# Mutating a helical minibinder against a Clp R domain-containing protein

The target is a Clp R domain-containing protein, or possibly one domain of it, from a Geodermatophilaceae bacterium: MPERFDRATSLAIKAALACARRQGADEVGGEHLLVGLIEVLSGPAQSGAVLGRSHVPGRSAAALVQLGIDAGRLEDAVARGAHDARLLAGLGIDLAAVRREVGDRFAVRWRTRRPRLRTDVKQALDGSRHEVRALGTRRIRGEHLLLGLLGSSVAARELLLALDIDPMAVRTTVLQVLADGG

The starting design is a 92-residue minibinder with three helices: SRRRTRRRLERLQRQLEEIEREVHELMKDGRDPAELIEILMIAELIEREVEERLERSDGGGDPDREEAIIDALEREVERLRRRVEDLRRANR

Computed backbone of the complex, before any changes:
Amino acid sequence: MPERFDRATSLAIKAALACARRQGADEVGGEHLLVGLIEVLSGPAQSGAVLGRSHVPGRSAAALVQLGIDAGRLEDAVARGAHDARLLAGLGIDLAAVRREVGDRFAVRWRTRRPRLRTDVKQALDGSRHEVRALGTRRIRGEHLLLGLLGSSVAARELLLALDIDPMAVRTTVLQVLADGG
Amino acid sequence: SRRRTRRRLERLQRQLEEIEREVHELMKDGRDPAELIEILMIAELIEREVEERLERSDGGGDPDREEAIIDALEREVERLRRRVEDLRRANR
Repeated sequence: MPERFDRATSLAIKAALACARRQGADEVGGEHLLVGLIEVLSGPAQSGAVLGRSHVPGRSAAALVQLGIDAGRLEDAVARGAHDARLLAGLGIDLAAVRREVGDRFAVRWRTRRPRLRTDVKQALDGSRHEVRALGTRRIRGEHLLLGLLGSSVAARELLLALDIDPMAVRTTVLQVLADGG
Repeated sequence: SRRRTRRRLERLQRQLEEIEREVHELMKDGRDPAELIEILMIAELIEREVEERLERSDGGGDPDREEAIIDALEREVERLRRRVEDLRRANR
């Protein structure tokens, strides 16, 4: 009876990777996953309201609006909190250098610079299984991953706190959305 | 030629879409997702590189280097396909 990740997890990871790359980070951390999850949960397609069930806006999207949570605000806070940096240098792929190298050297360099998951993200994945198990269901939705992330990631909680959003209020609201049959 | 290059890049897109579908299906089996997520992140980076090259209308840069980069992308996609197949066999 294993718990199963739905497509929201894949989409959130892709969004988190995009966020980490915009910030010049060398690992995908809980702060990036929080941005990615909020992007996914705020969209009608990811909430299921448009693409597979009904034309009603998703309850998670409405709840996030009520909490004042916005992916752009979060990403701006990531940029300020992590570094002032503007960076590039530290890790960016220098496209000109890549183009000048032979293909095998491109592949080697590309493999050594690919992103890794920080421990808090791996722990959020485990936490989402515990959340689903505690609720007596098997499908891990983006909402469950968000609950797992808030339990495991200091970086994610600190990002919310930097915007004056109480992580416990987020948890309570998401649990209510899930209980309402969301 | 540019037509051959476009066809190779479009084939890479289709292979990457298939890899993503297979990773998602394997994640439904409740195993530790960390390796599957790593494969997904690598596939996403390759897909973005492929899309950027398809969107260029000019030949930009040295043709021999472009050929070598596409060869490297093809090798990376094949490595991902093998990793997914190995995980599928382990999952049975």

The binder's second helix lies across a largely nonpolar surface formed by target I13, L17, W110, P115, L117 and L125. Its first helix meets target F5, R7, T9 and K14, and its third reaches target F106, W110 and R111. Basic side chains border much of the site.

All structures and outcomes here are computed, and none has been tested experimentally. Each trial mutates the parent, the best design so far.

## Trial 1: K28E and E49D

With K28E and E49D together, the design ranks better than the start. Binder K28, in helix 1, only grazes target R4 and F5, whereas E28 packs against target D6. A negative charge may suit a segment that carries target R4 and R7, although it forms no salt bridge there. Binder position 49, in helix 2, has no lasting contact with either side chain. Elsewhere, binder D32 gains a salt bridge to target R129, and binder L40 now touches target I13. The credit cannot be divided, and both mutations pass into the new parent.

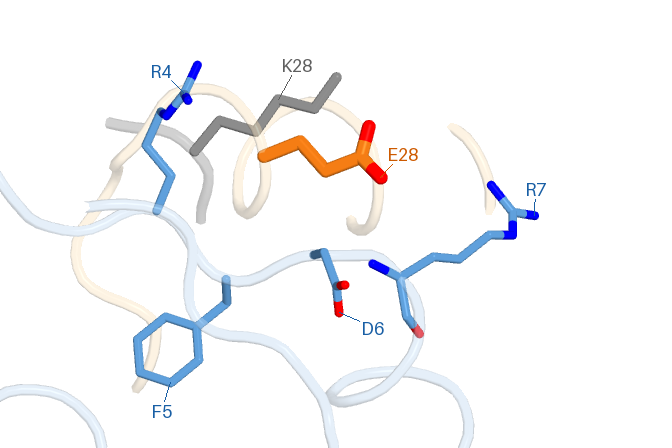
K28E beside target R4, F5, D6 and R7, with the old side chain gray, the new one orange and target residues blue. Throughout, dashed lines are the polar contacts of just the one model drawn; the text follows the consensus of the predictions, so the two can differ.

## Trial 2: D32V and D49E

The pair D32V and D49E is strongly disfavored by the calculation. Valine cannot keep the salt bridge from the binder's loop to target R129. The binder adopts another pose, with V32 brushing target F106 and E49 lying against target L91 and I93. Either mutation could be responsible, and the parent stays.

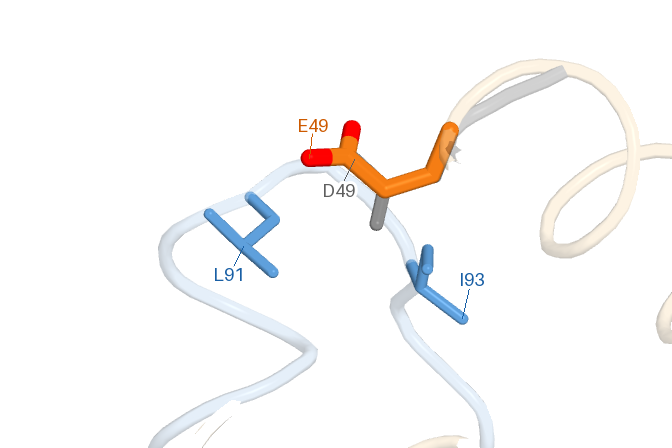
D49E near target L91 and I93, with the parent superimposed on the new pose.

## Trial 3: L45W and I69T

Combining L45W with I69T ranks far worse. Binder L45, in helix 2, nestles among target L17, R21, W110 and P115. Tryptophan keeps R21 and P115 and hydrogen-bonds to the backbone of target R113, but gives up L17 and W110. In helix 3, binder I69 skims target G103, while T69 packs on target V108. Binder L40 also loses target I13. The indole may be too large for leucine's niche, though T69 could share the blame.

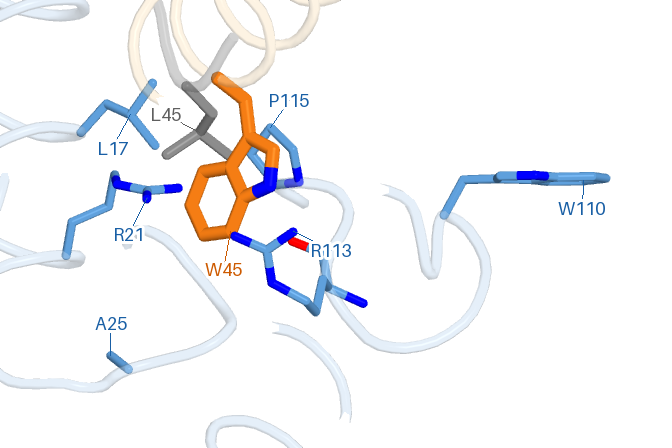
L45W among target L17, R21, A25, W110, R113 and P115.

## Trial 4: L40R and R65W

The L40R and R65W variant underperforms badly in silico. Binder L40, in helix 2, covers target S10, I13 and K14, and binder R65, in helix 3, pairs with target D104. Neither replacement holds a stable contact. The pose shifts, separating binder H24, M27 and I37 from target R7, T9 and L117, respectively. Arginine beside target K14 is plausibly repulsive, but the lost salt bridge may matter too.

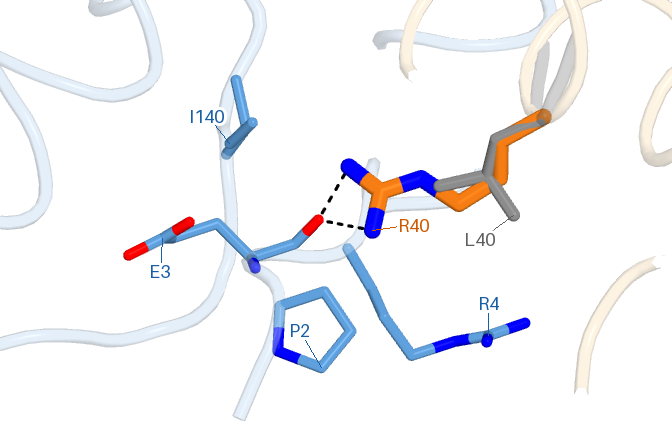
L40R with target P2, E3, R4 and I140, the parent overlaid on the new pose.

## Trial 5: L45N

On its own, L45N is expected to hurt severely. The binder can no longer be placed reliably on the target. Asparagine is close to leucine in size but polar, so the nonpolar packing against target L17, W110 and P115 is probably what this position supplies.

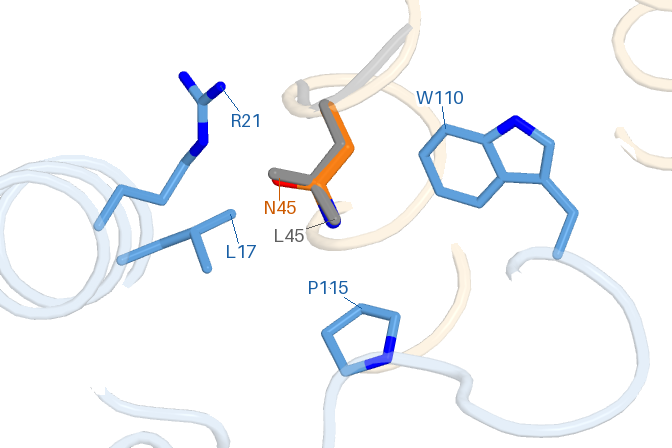
L45N near target L17, R21, W110 and P115, with the variant superimposed on the parent's pose.

## Trial 6: M41V

M41V is far inferior by the score. From the middle of helix 2, binder M41 reaches target I13, L17, P115 and L117. With valine, the binder docks differently and this position meets target V98 instead. Being hydrophobic is apparently not enough: a short, branched side chain probably cannot span the patch as flexible methionine does.

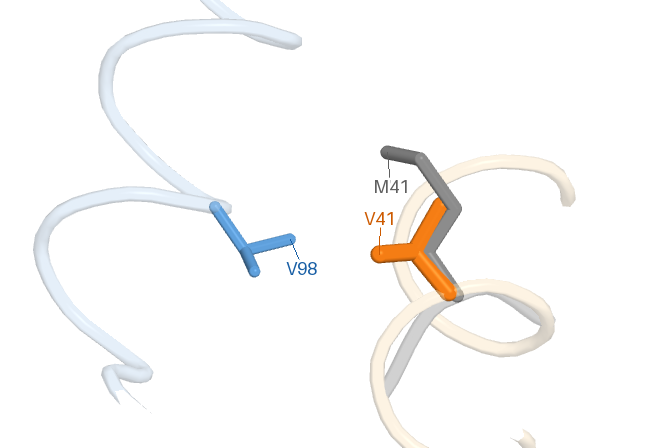
M41V beside target V98, with the parent overlaid on the new pose.

## Trial 7: M27L

The M27L variant ranks worse than the parent. Binder M27, in helix 1, packs on target F5 and T9, while L27 shows only a main-chain hydrogen bond to F5. Binder E76 gains a salt bridge to target R111, and binder D32 loses its own to target R129. Methionine's unbranched reach seems to fit this edge better.

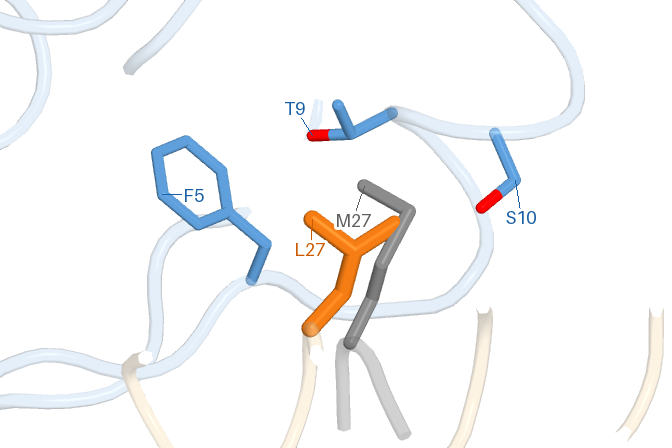
M27L next to target F5, T9 and S10.

## Trial 8: R53L

R53L is disfavored by the calculation. Neither arginine nor leucine at this helix 2 position has a persistent target contact. Target W110 changes partners, leaving binder L45 for binder L73, but the contacts offer no clear explanation for the decline.

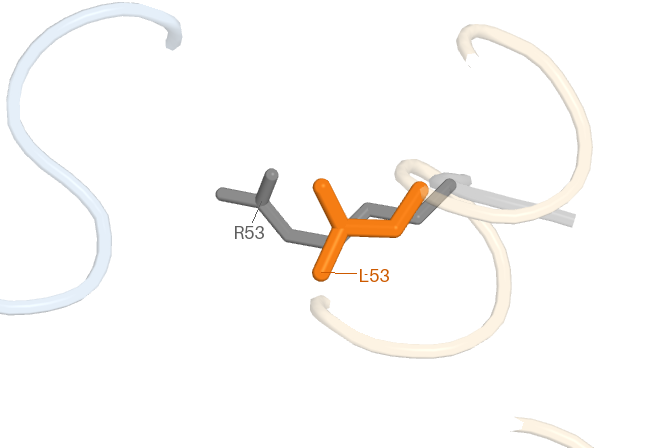
R53L, with the parent superimposed on the new pose and no target residue near enough to draw.

## Trial 9: H24I

H24I underperforms the parent by a wide margin in silico. Binder H24, in helix 1, packs on target R7 and S10 and hydrogen-bonds to S10. Isoleucine keeps only the packing on S10. Binder M27 moves from target T9 to S10, and binder E28 forms a salt bridge with target R7, while binder I37 and L40 lose target L125 and S10, respectively. The histidine may help hold both helices in register.

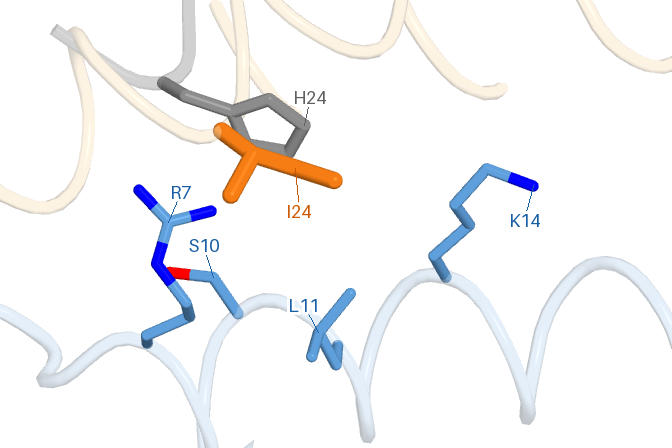
H24I with target R7, S10, L11 and K14.

## Trial 10: I37V

Trimming the side chain with I37V is expected to hurt. Binder I37, in helix 2, touches target I13, L117 and L125, and valine, one carbon smaller, no longer reaches L125. Binder I69 picks up target V108, but binder D32 loses target R129 and binder L45 loses target W110. The likely cost is a less completely filled hydrophobic patch.

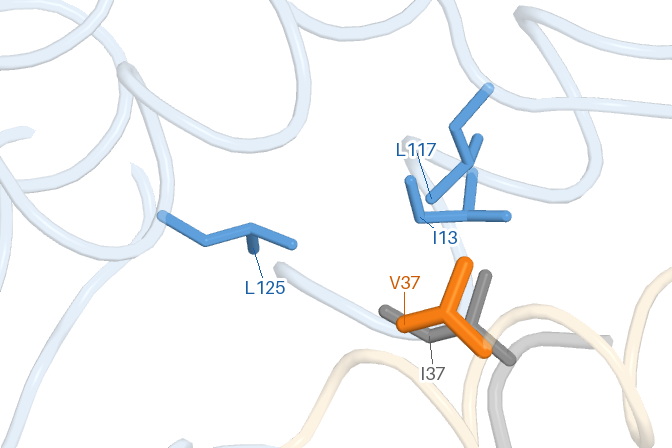
I37V against target I13, L117 and L125.

## Trial 11: H24L

H24L ranks far worse. No trustworthy pose emerges, so there are no new contacts to interpret. Like isoleucine, leucine lacks both the flat ring and the ability to hydrogen-bond to target S10, which suggests that binder position 24 needs more than nonpolar bulk.

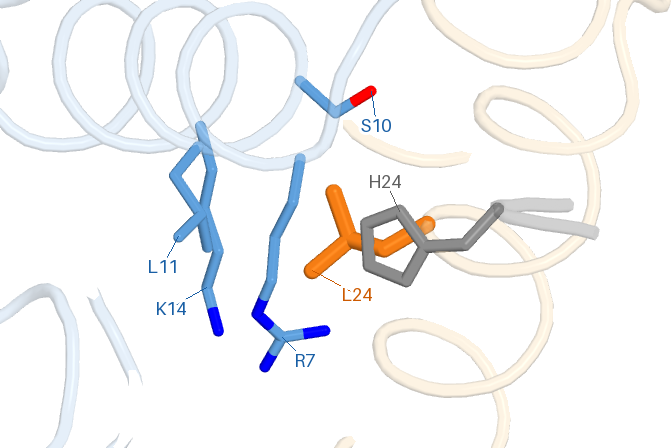
H24L alongside target R7, S10, L11 and K14.

## Trial 12: M41V and L45Q

Together, M41V and L45Q are heavily disfavored by the calculation. The binder's placement becomes uncertain. In the parent, these residues sit a turn apart on helix 2 and share target L17 and P115. Shortening one and making the other polar probably undermines that joint packing, but M41V is already damaging alone, so glutamine's contribution is unknown.

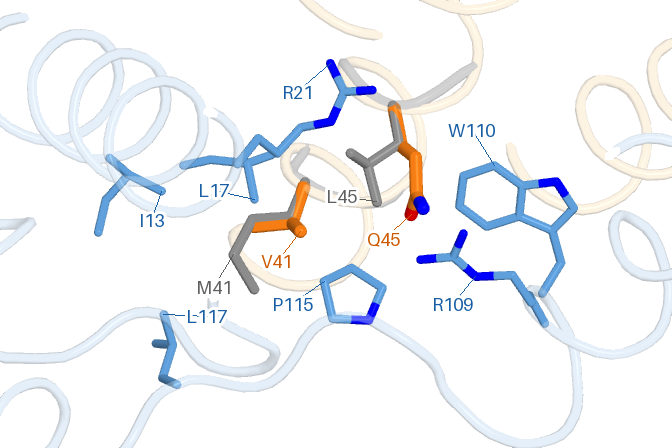
M41V and L45Q with target I13, L17, R21, R109, W110, P115 and L117, the variant overlaid on the parent's pose.

## Trial 13: E28R and E76Q

The E28R and E76Q design is much inferior by the score. In the parent, binder E28 rests on target D6, and binder E76, in helix 3, lightly touches target R111. The variant binds in another modelled orientation, with R28 against the like-charged target R114 and Q76 on target P2. Both mutations make the binder more positive, plausibly a poor match for this basic site, though their effects are not separated.

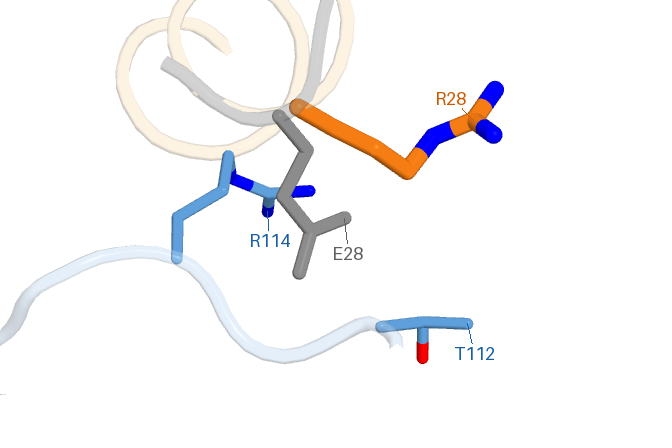
E28R near target T112 and R114, with the parent superimposed on the new pose.

## Trial 14: D32E and E38Q

With D32E and E38Q, the design ranks about level with the parent, which is retained. The salt bridges from binder D32 to target R129 and from binder E38, in helix 2, to target R114 both fade to glancing contacts. These ion pairs appear dispensable, perhaps because water competes for them.

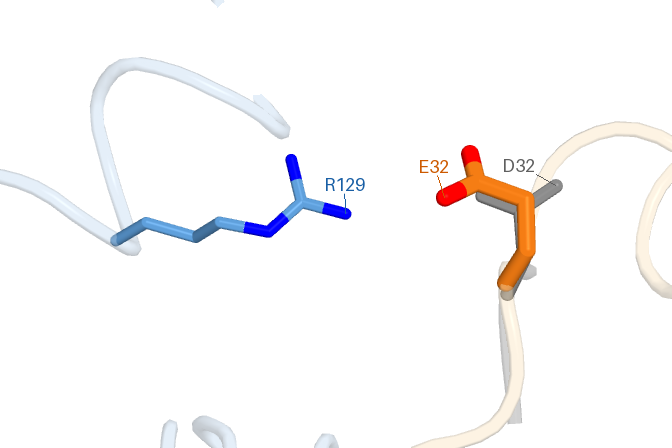
D32E beside target R129.

## Trial 15: A34I

A34I outperforms the parent in silico. Binder A34, near the start of helix 2, makes no sustained contact, whereas isoleucine packs on target K122. Lysine's hydrocarbon stem can serve as a nonpolar surface, so the larger side chain probably extends the patch begun by binder I37, a turn away. The mutation joins K28E and E49D in the new parent.

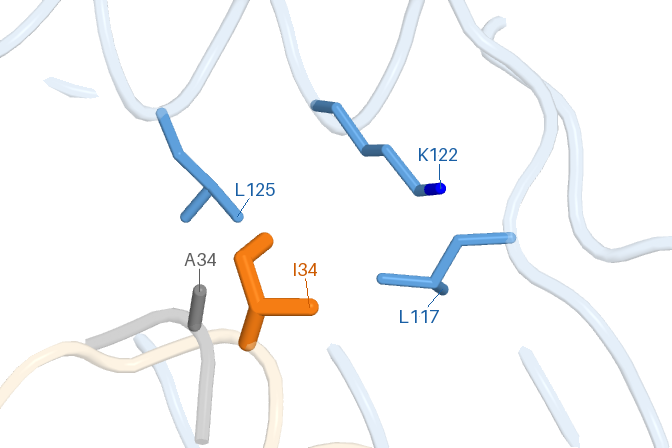
A34I with target L117, K122 and L125.

## Trial 16: D49S

D49S ranks worse than the new parent. Neither side chain makes a lasting contact from this helix 2 position, so the contacts do not explain the result. Losing a negative charge might weaken long-range attraction to the target, but that is conjecture. D49 stays.

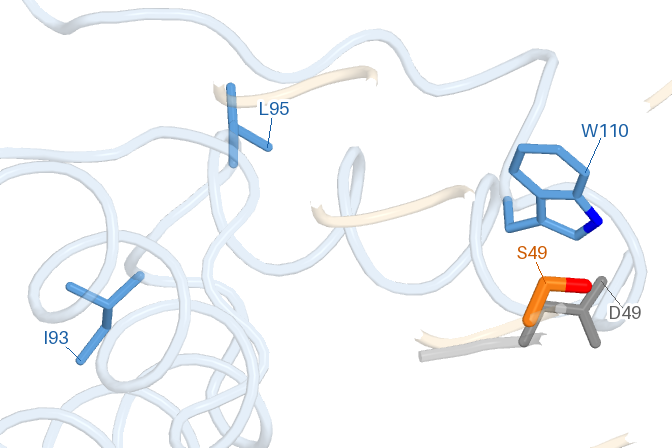
D49S near target I93, L95 and W110.

## The final design

The best design comes from trial 15 and carries K28E, A34I and E49D. It ranks far better than the start, and its interface is predicted with confidence.

Its sequence is: SRRRTRRRLERLQRQLEEIEREVHELMEDGRDPIELIEILMIAELIERDVEERLERSDGGGDPDREEAIIDALEREVERLRRRVEDLRRANR

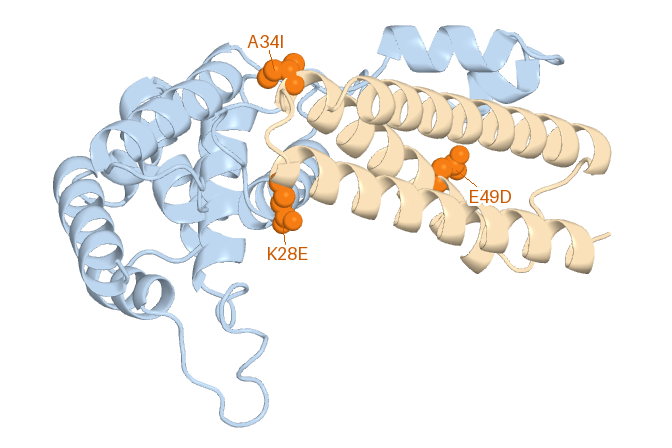
The final complex, with the target pale blue, the binder pale orange and side chains that differ from the start as orange spheres.

## What this target wants

The predictions favor a well-fitted hydrophobic stripe along binder helix 2: isoleucine at 37, long and flexible methionine at 41, and leucine at 45, together covering target I13, L17, P115, L117 and L125. Isoleucine at 34 extends the stripe to target K122. Leucine at 40 belongs to it too, though it is changed only in a pair. On helix 1, the predictions prefer histidine at 24, hydrogen-bonded to target S10, and methionine at 27 against target F5 and T9.

Around this core, the calculation leans toward acidic binder residues at 28 and 49, although E28 is never tested alone and D49 has no steady partner. The salt bridges from binder 32 and 38 seem optional. Binder E20 and E44 pair with target K14, and binder I46, L73 and E76 surround target W110, but none of these is varied on its own.

The changes to avoid, by these predictions, are shortening binder 37 or 41, making 45 polar, putting an aliphatic side chain at 24, and placing leucine at 27 or 53. Tryptophan at 45 and arginine at 28 or 40 are also suspect, on the weaker evidence of paired mutations.